# A minibinder for the ribonuclease P protein

The target, the ribonuclease P protein component from Chromatiales (possibly one domain): MVLYRPNDLDRPRLGLAIAKKCARRAVERNRLKRLARESFRRAYYRLPAVDIVVLCAQGAPQESNQRLFDVLERAWAHIGTSSCVES

The starting 68-residue binder: QFSLSDAKLYILVFKRSIFEAAKAFAGEEVDDDDFDIEFEDDEELEEFVDFLIEYAGGNDVEVIELEQ

The site spans the target's sheet and adjoining helices. Binder strand 1 pairs with the target around Asp51 to Leu55, and strand 2 along Leu16 to Lys20. All structures and binding outcomes here are computed, not measured.

Each round mutates the incumbent, the best design so far. Mutated residues belong to the binder, and their contact partners to the target.

## The paired strands and their surroundings

What follows from valine in place of Leu12, which touches Leu55, and leucine in place of Phe14, which covers Asp51 and Val53?

Predicted affinity is lower, so the incumbent stays. Both positions keep their backbone hydrogen bonds, but Leu14 misses Val53, suggesting that the ring's reach matters.

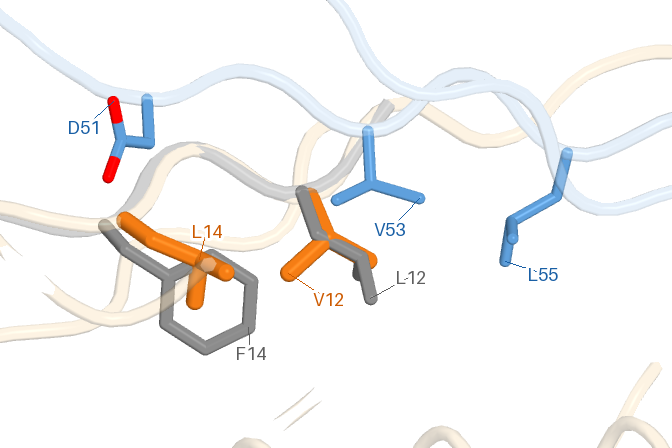
Valine and leucine in place of Leu12 and Phe14, near Asp51, Val53 and Leu55 (old side chains gray, new orange, target blue). Each close-up shows one of several predicted models, with close polar atoms joined by dashes; a bond that most other predictions lack is treated as absent in the text.

Asp36 pairs with Lys33 and Arg37, Ile37 bonds to the Leu16 and Ile18 backbone, and Leu66 touches Val71 and Ala75. What about glutamate, valine and alanine in their respective places?

The set is predicted to be harmless but is not kept. New packing against Leu16 and Ala17 may offset losing the Lys33 salt bridge and Ala75 contact.

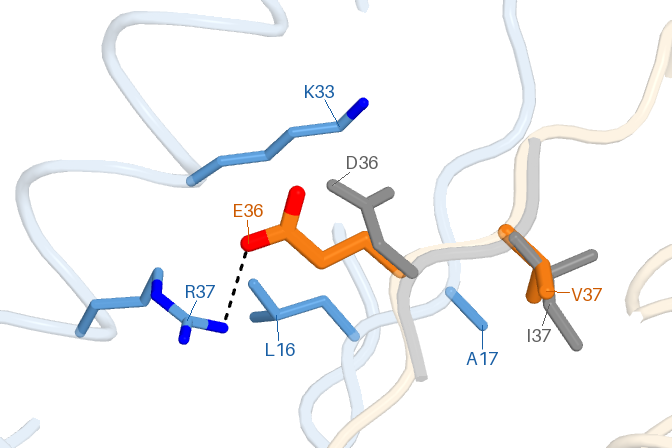
Glutamate and valine in place of Asp36 and Ile37, near target Leu16, Ala17, Lys33 and Arg37.

How does the design fare with methionine in place of Phe35, which covers Gly15, Leu16 and Val53, and phenylalanine in place of Leu45, against Ala17 and Ala19?

It underperforms in silico and is dropped. Phe45 adds Leu55, but Met35 stops packing against Leu16, perhaps because a flexible chain covers less sheet than a ring.

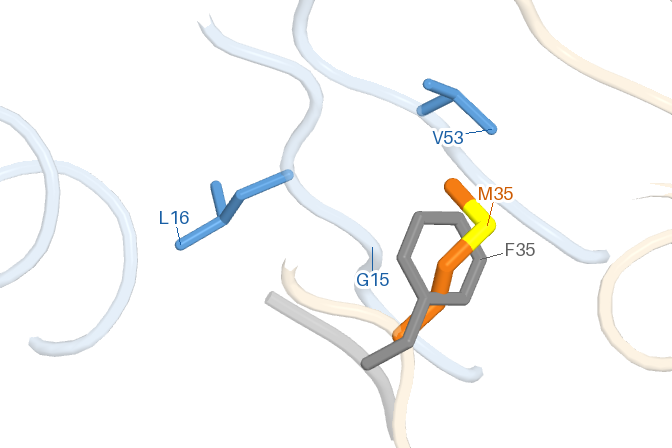
Methionine in place of Phe35, near target Gly15, Leu16 and Val53.

Leu12 touches Leu55, Phe19 lies against Arg13 through Gly15 and Asp51, and Ile37 pairs with Leu16 and Ile18. What if tryptophan, aspartate and methionine take their respective places?

Binding is far less likely, by the model, and the set is discarded. No reliable complex emerges to explain why. Crowding by Trp12, or repulsion between Asp19 and target Asp51, is plausible.

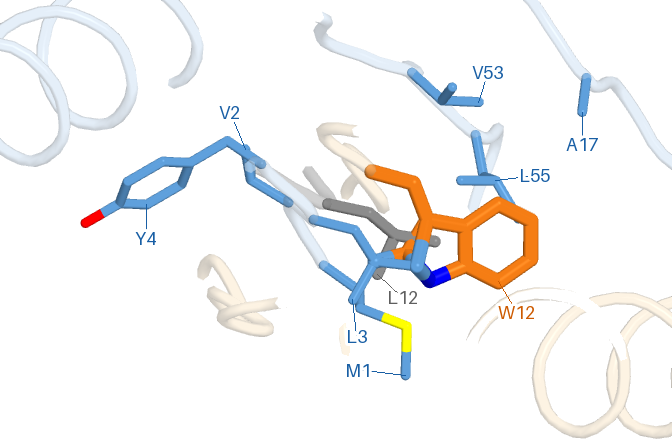
Tryptophan in place of Leu12, near target Tyr4, Ala17, Val53 and Leu55.

What comes of threonine in place of Glu20, salt-bridged to Arg13, and glutamine in place of Asp42, which grazes Ala19 and Lys21?

Predicted affinity is essentially unchanged, and the incumbent stands. Gln42 only brushes Ala19, while Thr20 gives up the salt bridge, which therefore seems dispensable.

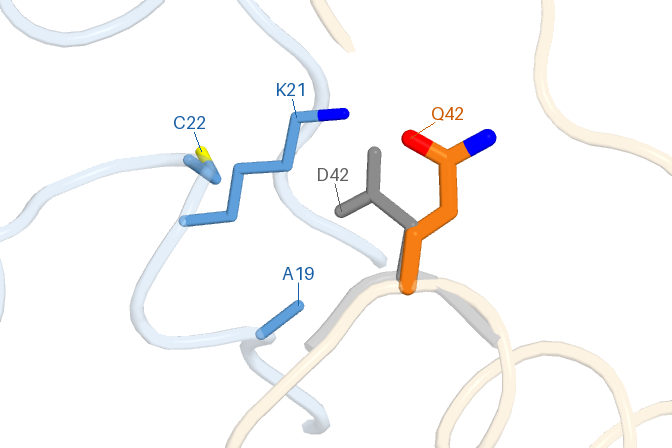
Glutamine in place of Asp42, near target Ala19, Lys21 and Cys22.

Tyr10 contacts Leu55 and Ala57, Leu45 contacts Ala17 and Ala19, and Asp42 skims Ala19 and Lys21. What about tryptophan in place of both Tyr10 and Leu45, with serine in place of Asp42?

The combination is predicted to be harmful and is dropped. Trp10 keeps the old contacts, Ser42 stays peripheral, and Trp45 hydrogen-bonds to Ala17 and reaches Leu55. However, binder Phe2, Leu9 and Ile11 lose contacts, possibly displaced by the added bulk.

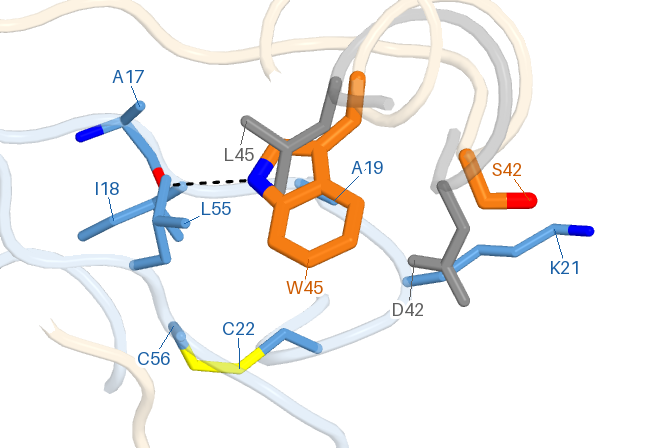
Tryptophan and serine in place of Leu45 and Asp42, near target Ala17, Ala19, Lys21 and Leu55.

## The amino-terminal loop and the sheet face

Ala7 grazes Ala57 and Gln58, while Lys8 makes a backbone bond with Ala57. What do serine in place of Ala7 and methionine in place of Lys8 do?

This design outperforms in silico and becomes the incumbent. Met8 retains the bond and nestles against Ala60, Glu63, Leu68 and Val71, while Ser7 remains marginal. An uncharged chain probably suits this largely nonpolar patch, although neither mutation is tested alone.

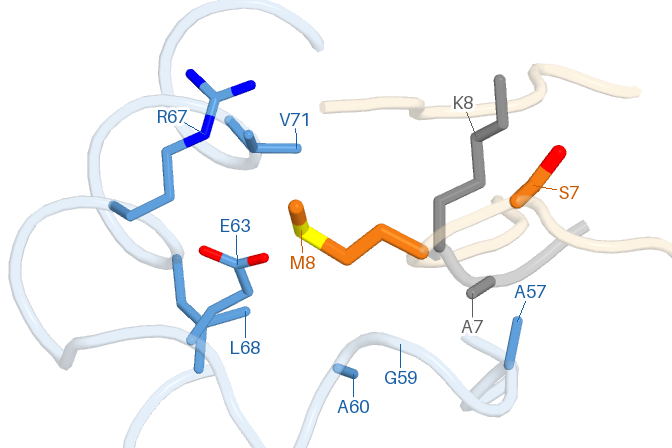
Methionine and serine in place of Lys8 and Ala7, near target Ala57, Ala60, Glu63, Leu68 and Val71.

What happens with alanine in place of Phe2, which rests on Leu55, and tyrosine in place of Phe14, over Asp51 and Val53?

Predicted affinity is far lower, and neither is kept. Ala2 makes no lasting contact, and Tyr14 retains only its backbone bond. Losing aromatic cover at both spots is the likely cost.

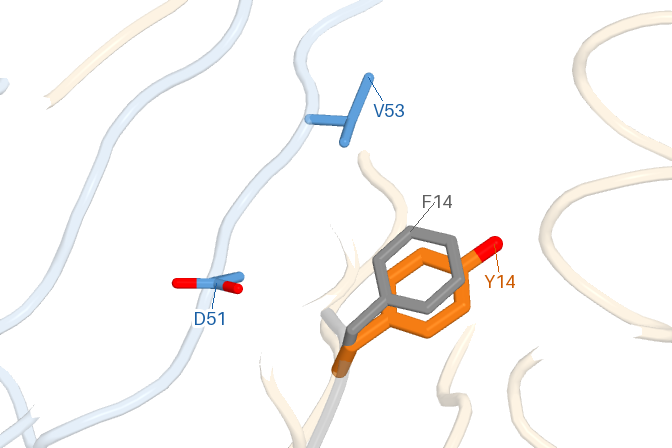
Tyrosine in place of Phe14, near target Asp51 and Val53.

Phe19 covers Arg13 through Gly15 and Asp51, and Phe35 covers Gly15, Leu16 and Val53. How do histidine in place of Phe19 and tryptophan in place of Phe35 compare?

They are predicted to be harmless, leaving the incumbent unchanged. His19 holds Arg13 and Asp51, while Trp35 preserves the packing and adds a backbone bond with Leu14. Other rings apparently can serve here.

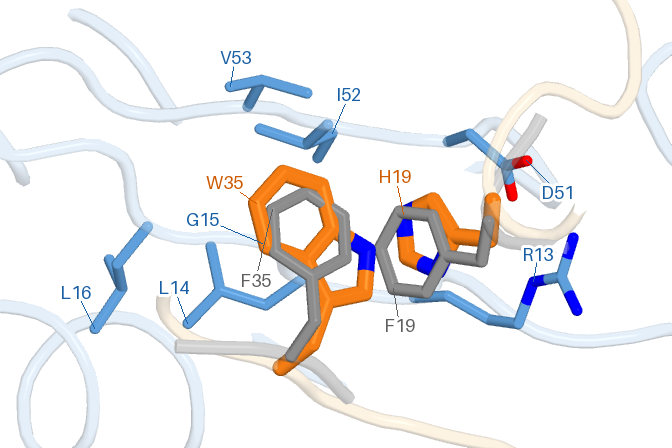
Histidine and tryptophan in place of Phe19 and Phe35, near target Arg13 through Leu16, Asp51 and Val53.

And valine in place of that same Phe35, with methionine in place of Ile18, which leans on Asp51?

The pair underperforms in silico and is set aside. Backbone bonds survive, but Val35 packs only against Gly15, and Met18 no longer leans on Asp51. Valine is probably too short to span this surface.

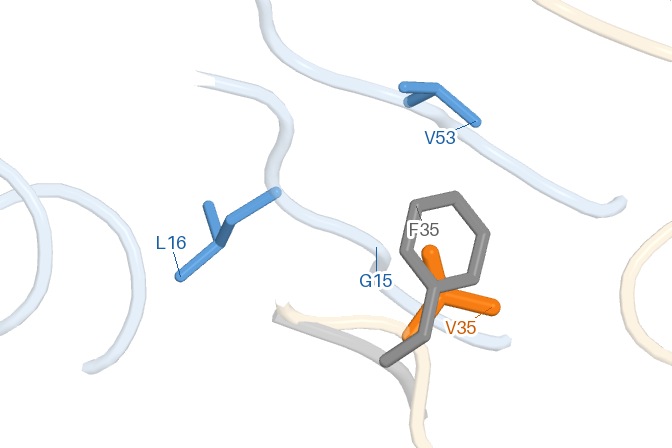
Valine in place of Phe35, near target Gly15, Leu16 and Val53.

## The charged rim

Ala24 has no stable partner, Asp34 skims Leu14, and Glu38 forms salt bridges with Arg29 and Lys33. What if glutamate, serine and aspartate take their respective places?

Binding is about as likely, by the model, so the incumbent remains. Asp38 keeps both bridges and touches Lys20, while Glu24 and Ser34 stay peripheral. Charge may matter more than length at position 38.

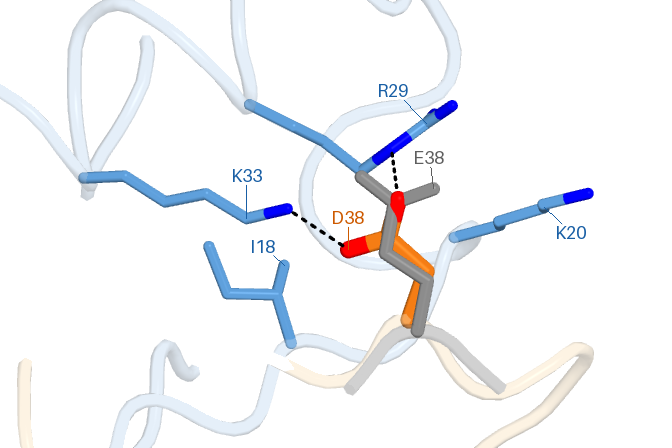
Aspartate in place of Glu38, near target Lys20, Arg29 and Lys33.

Ser17 hydrogen-bonds to Arg13, Asp34 skims Leu14, and Phe48 touches Ala17. What follows from lysine, tryptophan and threonine in their respective places?

The set is predicted to be very harmful and is rejected. Trp34 gains packing against Leu14 and Arg37, but Lys17 loses the hydrogen bond and Thr48 loses Ala17. Positive charge beside Arg13 and the missing ring could both contribute.

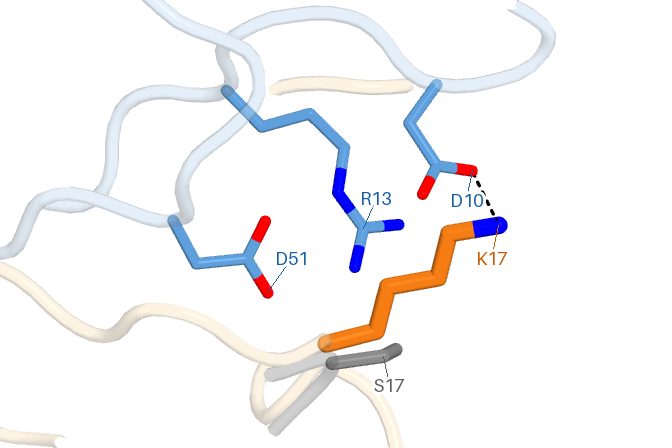
Lysine in place of Ser17, near target Asp10, Arg13 and Asp51.

Glu38 pairs with Arg29 and Lys33, Asp42 grazes Ala19 and Lys21, and Glu67's backbone bonds to Arg67. What about aspartate in place of both glutamates, with valine in place of Asp42?

Predicted affinity is higher, and all three carry forward. Asp38 again keeps its bridges and adds Lys20, Val42 makes little contact, and Asp67 loses its bond. Elsewhere, binder Ser7 gains a backbone bond with target Gly59. Since Asp38 also appears in a neutral round, the cause remains unclear.

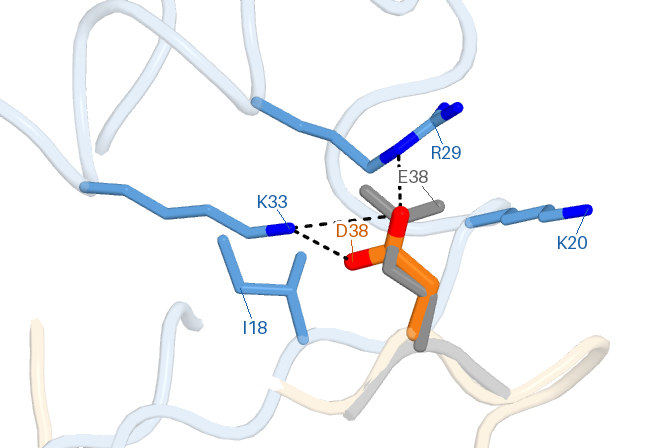
Aspartate in place of Glu38, near target Ile18, Lys20, Arg29 and Lys33.

Ser17 now contacts Asn7, Asp8 and Arg13, Glu40 pairs with Lys20, and Leu66 touches Val71 and Ala75. How do asparagine, aspartate and proline fare in their respective places?

Together they are predicted to be helpful and join the incumbent. Asn17 bonds to Arg13 and the Asn7 backbone, Asp40 keeps the salt bridge, and Pro66 preserves the packing while its backbone bonds to Arg74. The new hydrogen bonds may explain the gain, though others are lost.

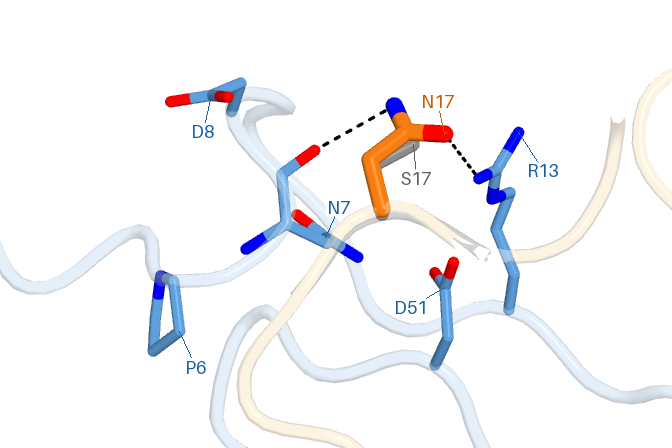
Asparagine in place of Ser17, near target Asn7, Asp8 and Arg13.

## Strand 1 and its flanking loops

Met8 lies against Gly59, Ala60, Glu63, Leu68 and Val71; Arg16 brushes Pro6, Asn7 and Asp51; Ile37 pairs with Leu16 and Ile18. What about tyrosine in place of Met8 and Ile37, with glycine in place of Arg16?

The variant underperforms in silico and is dropped. Tyr8 bonds to Arg67 but loses Val71, and Tyr37 keeps the backbone pairing. A rigid ring may fit position 8 less well, and glycine may loosen its loop.

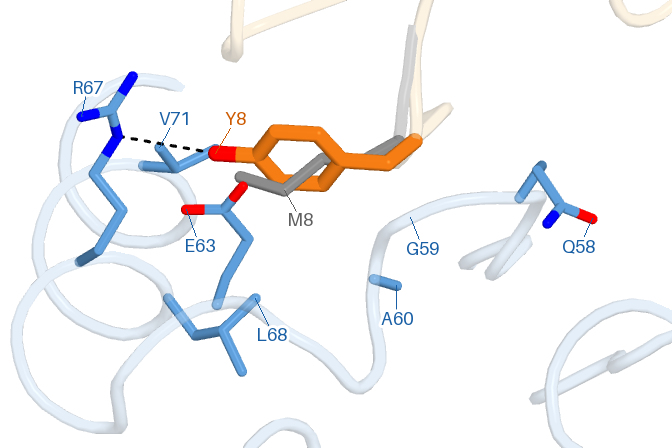
Tyrosine in place of Met8, near target Glu63, Arg67, Leu68 and Val71.

What results from valine in place of Leu12, against Leu55, and alanine in place of Ile18, against Asp51?

Predicted affinity is far lower, so the incumbent holds. Ala18 keeps its contacts, but Val12 loses Leu55. Shorter side chains may loosen the packing, though Val12 does reach Leu55 in the first round, so that loss is an incomplete explanation.

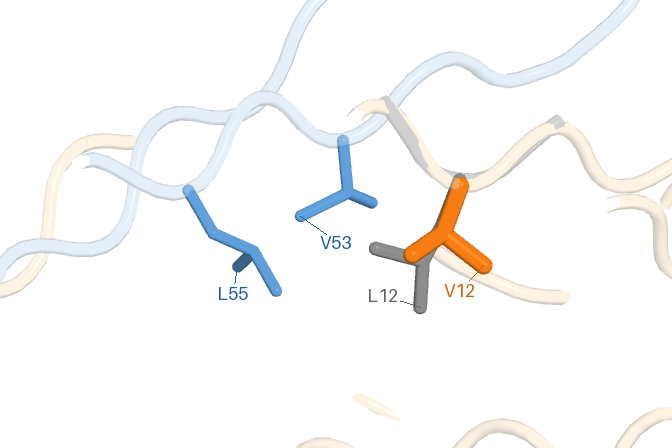
Valine in place of Leu12, near target Val53 and Leu55.

## The whole interface

The best design, far more likely to bind than the start by the model, is: QFSLSDSMLYILVFKRNIFEAAKAFAGEEVDDDDFDIDFDDVEELEEFVDFLIEYAGGNDVEVIEPDQ

It carries Ser7, Met8, Asn17, Asp38, Asp40, Val42, Pro66 and Asp67.

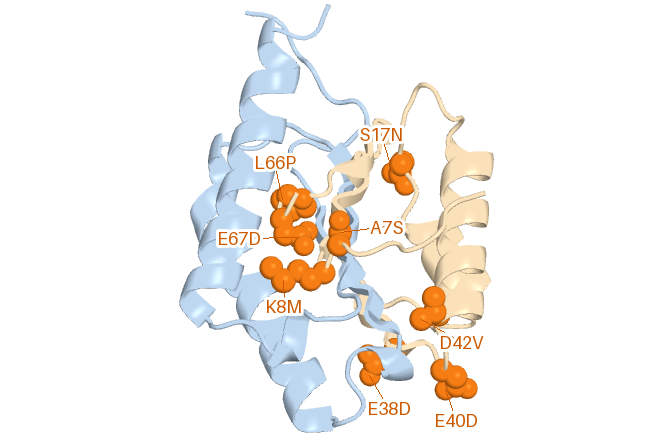
The final complex, target pale blue and binder pale orange, with mutated side chains as orange spheres.

The predictions favor backbone pairing through binder positions 8, 10, 12 and 14 on one side and 35, 37 and 39 on the other. They favor hydrophobic cover from binder Phe2, Leu12, Phe14 and Ile18, rings at 19 and 35, and flexible, nonpolar methionine at 8. Around the rim, they favor a neutral hydrogen-bonding residue at 17 and acids at 36, 38 and 40, facing the target's lysines and arginines.

They disfavor combinations that shrink positions 2, 12 or 35, enlarge 45, or put positive charge at 17 or negative charge at 19. Because every round combines mutations, each single-position preference remains an inference.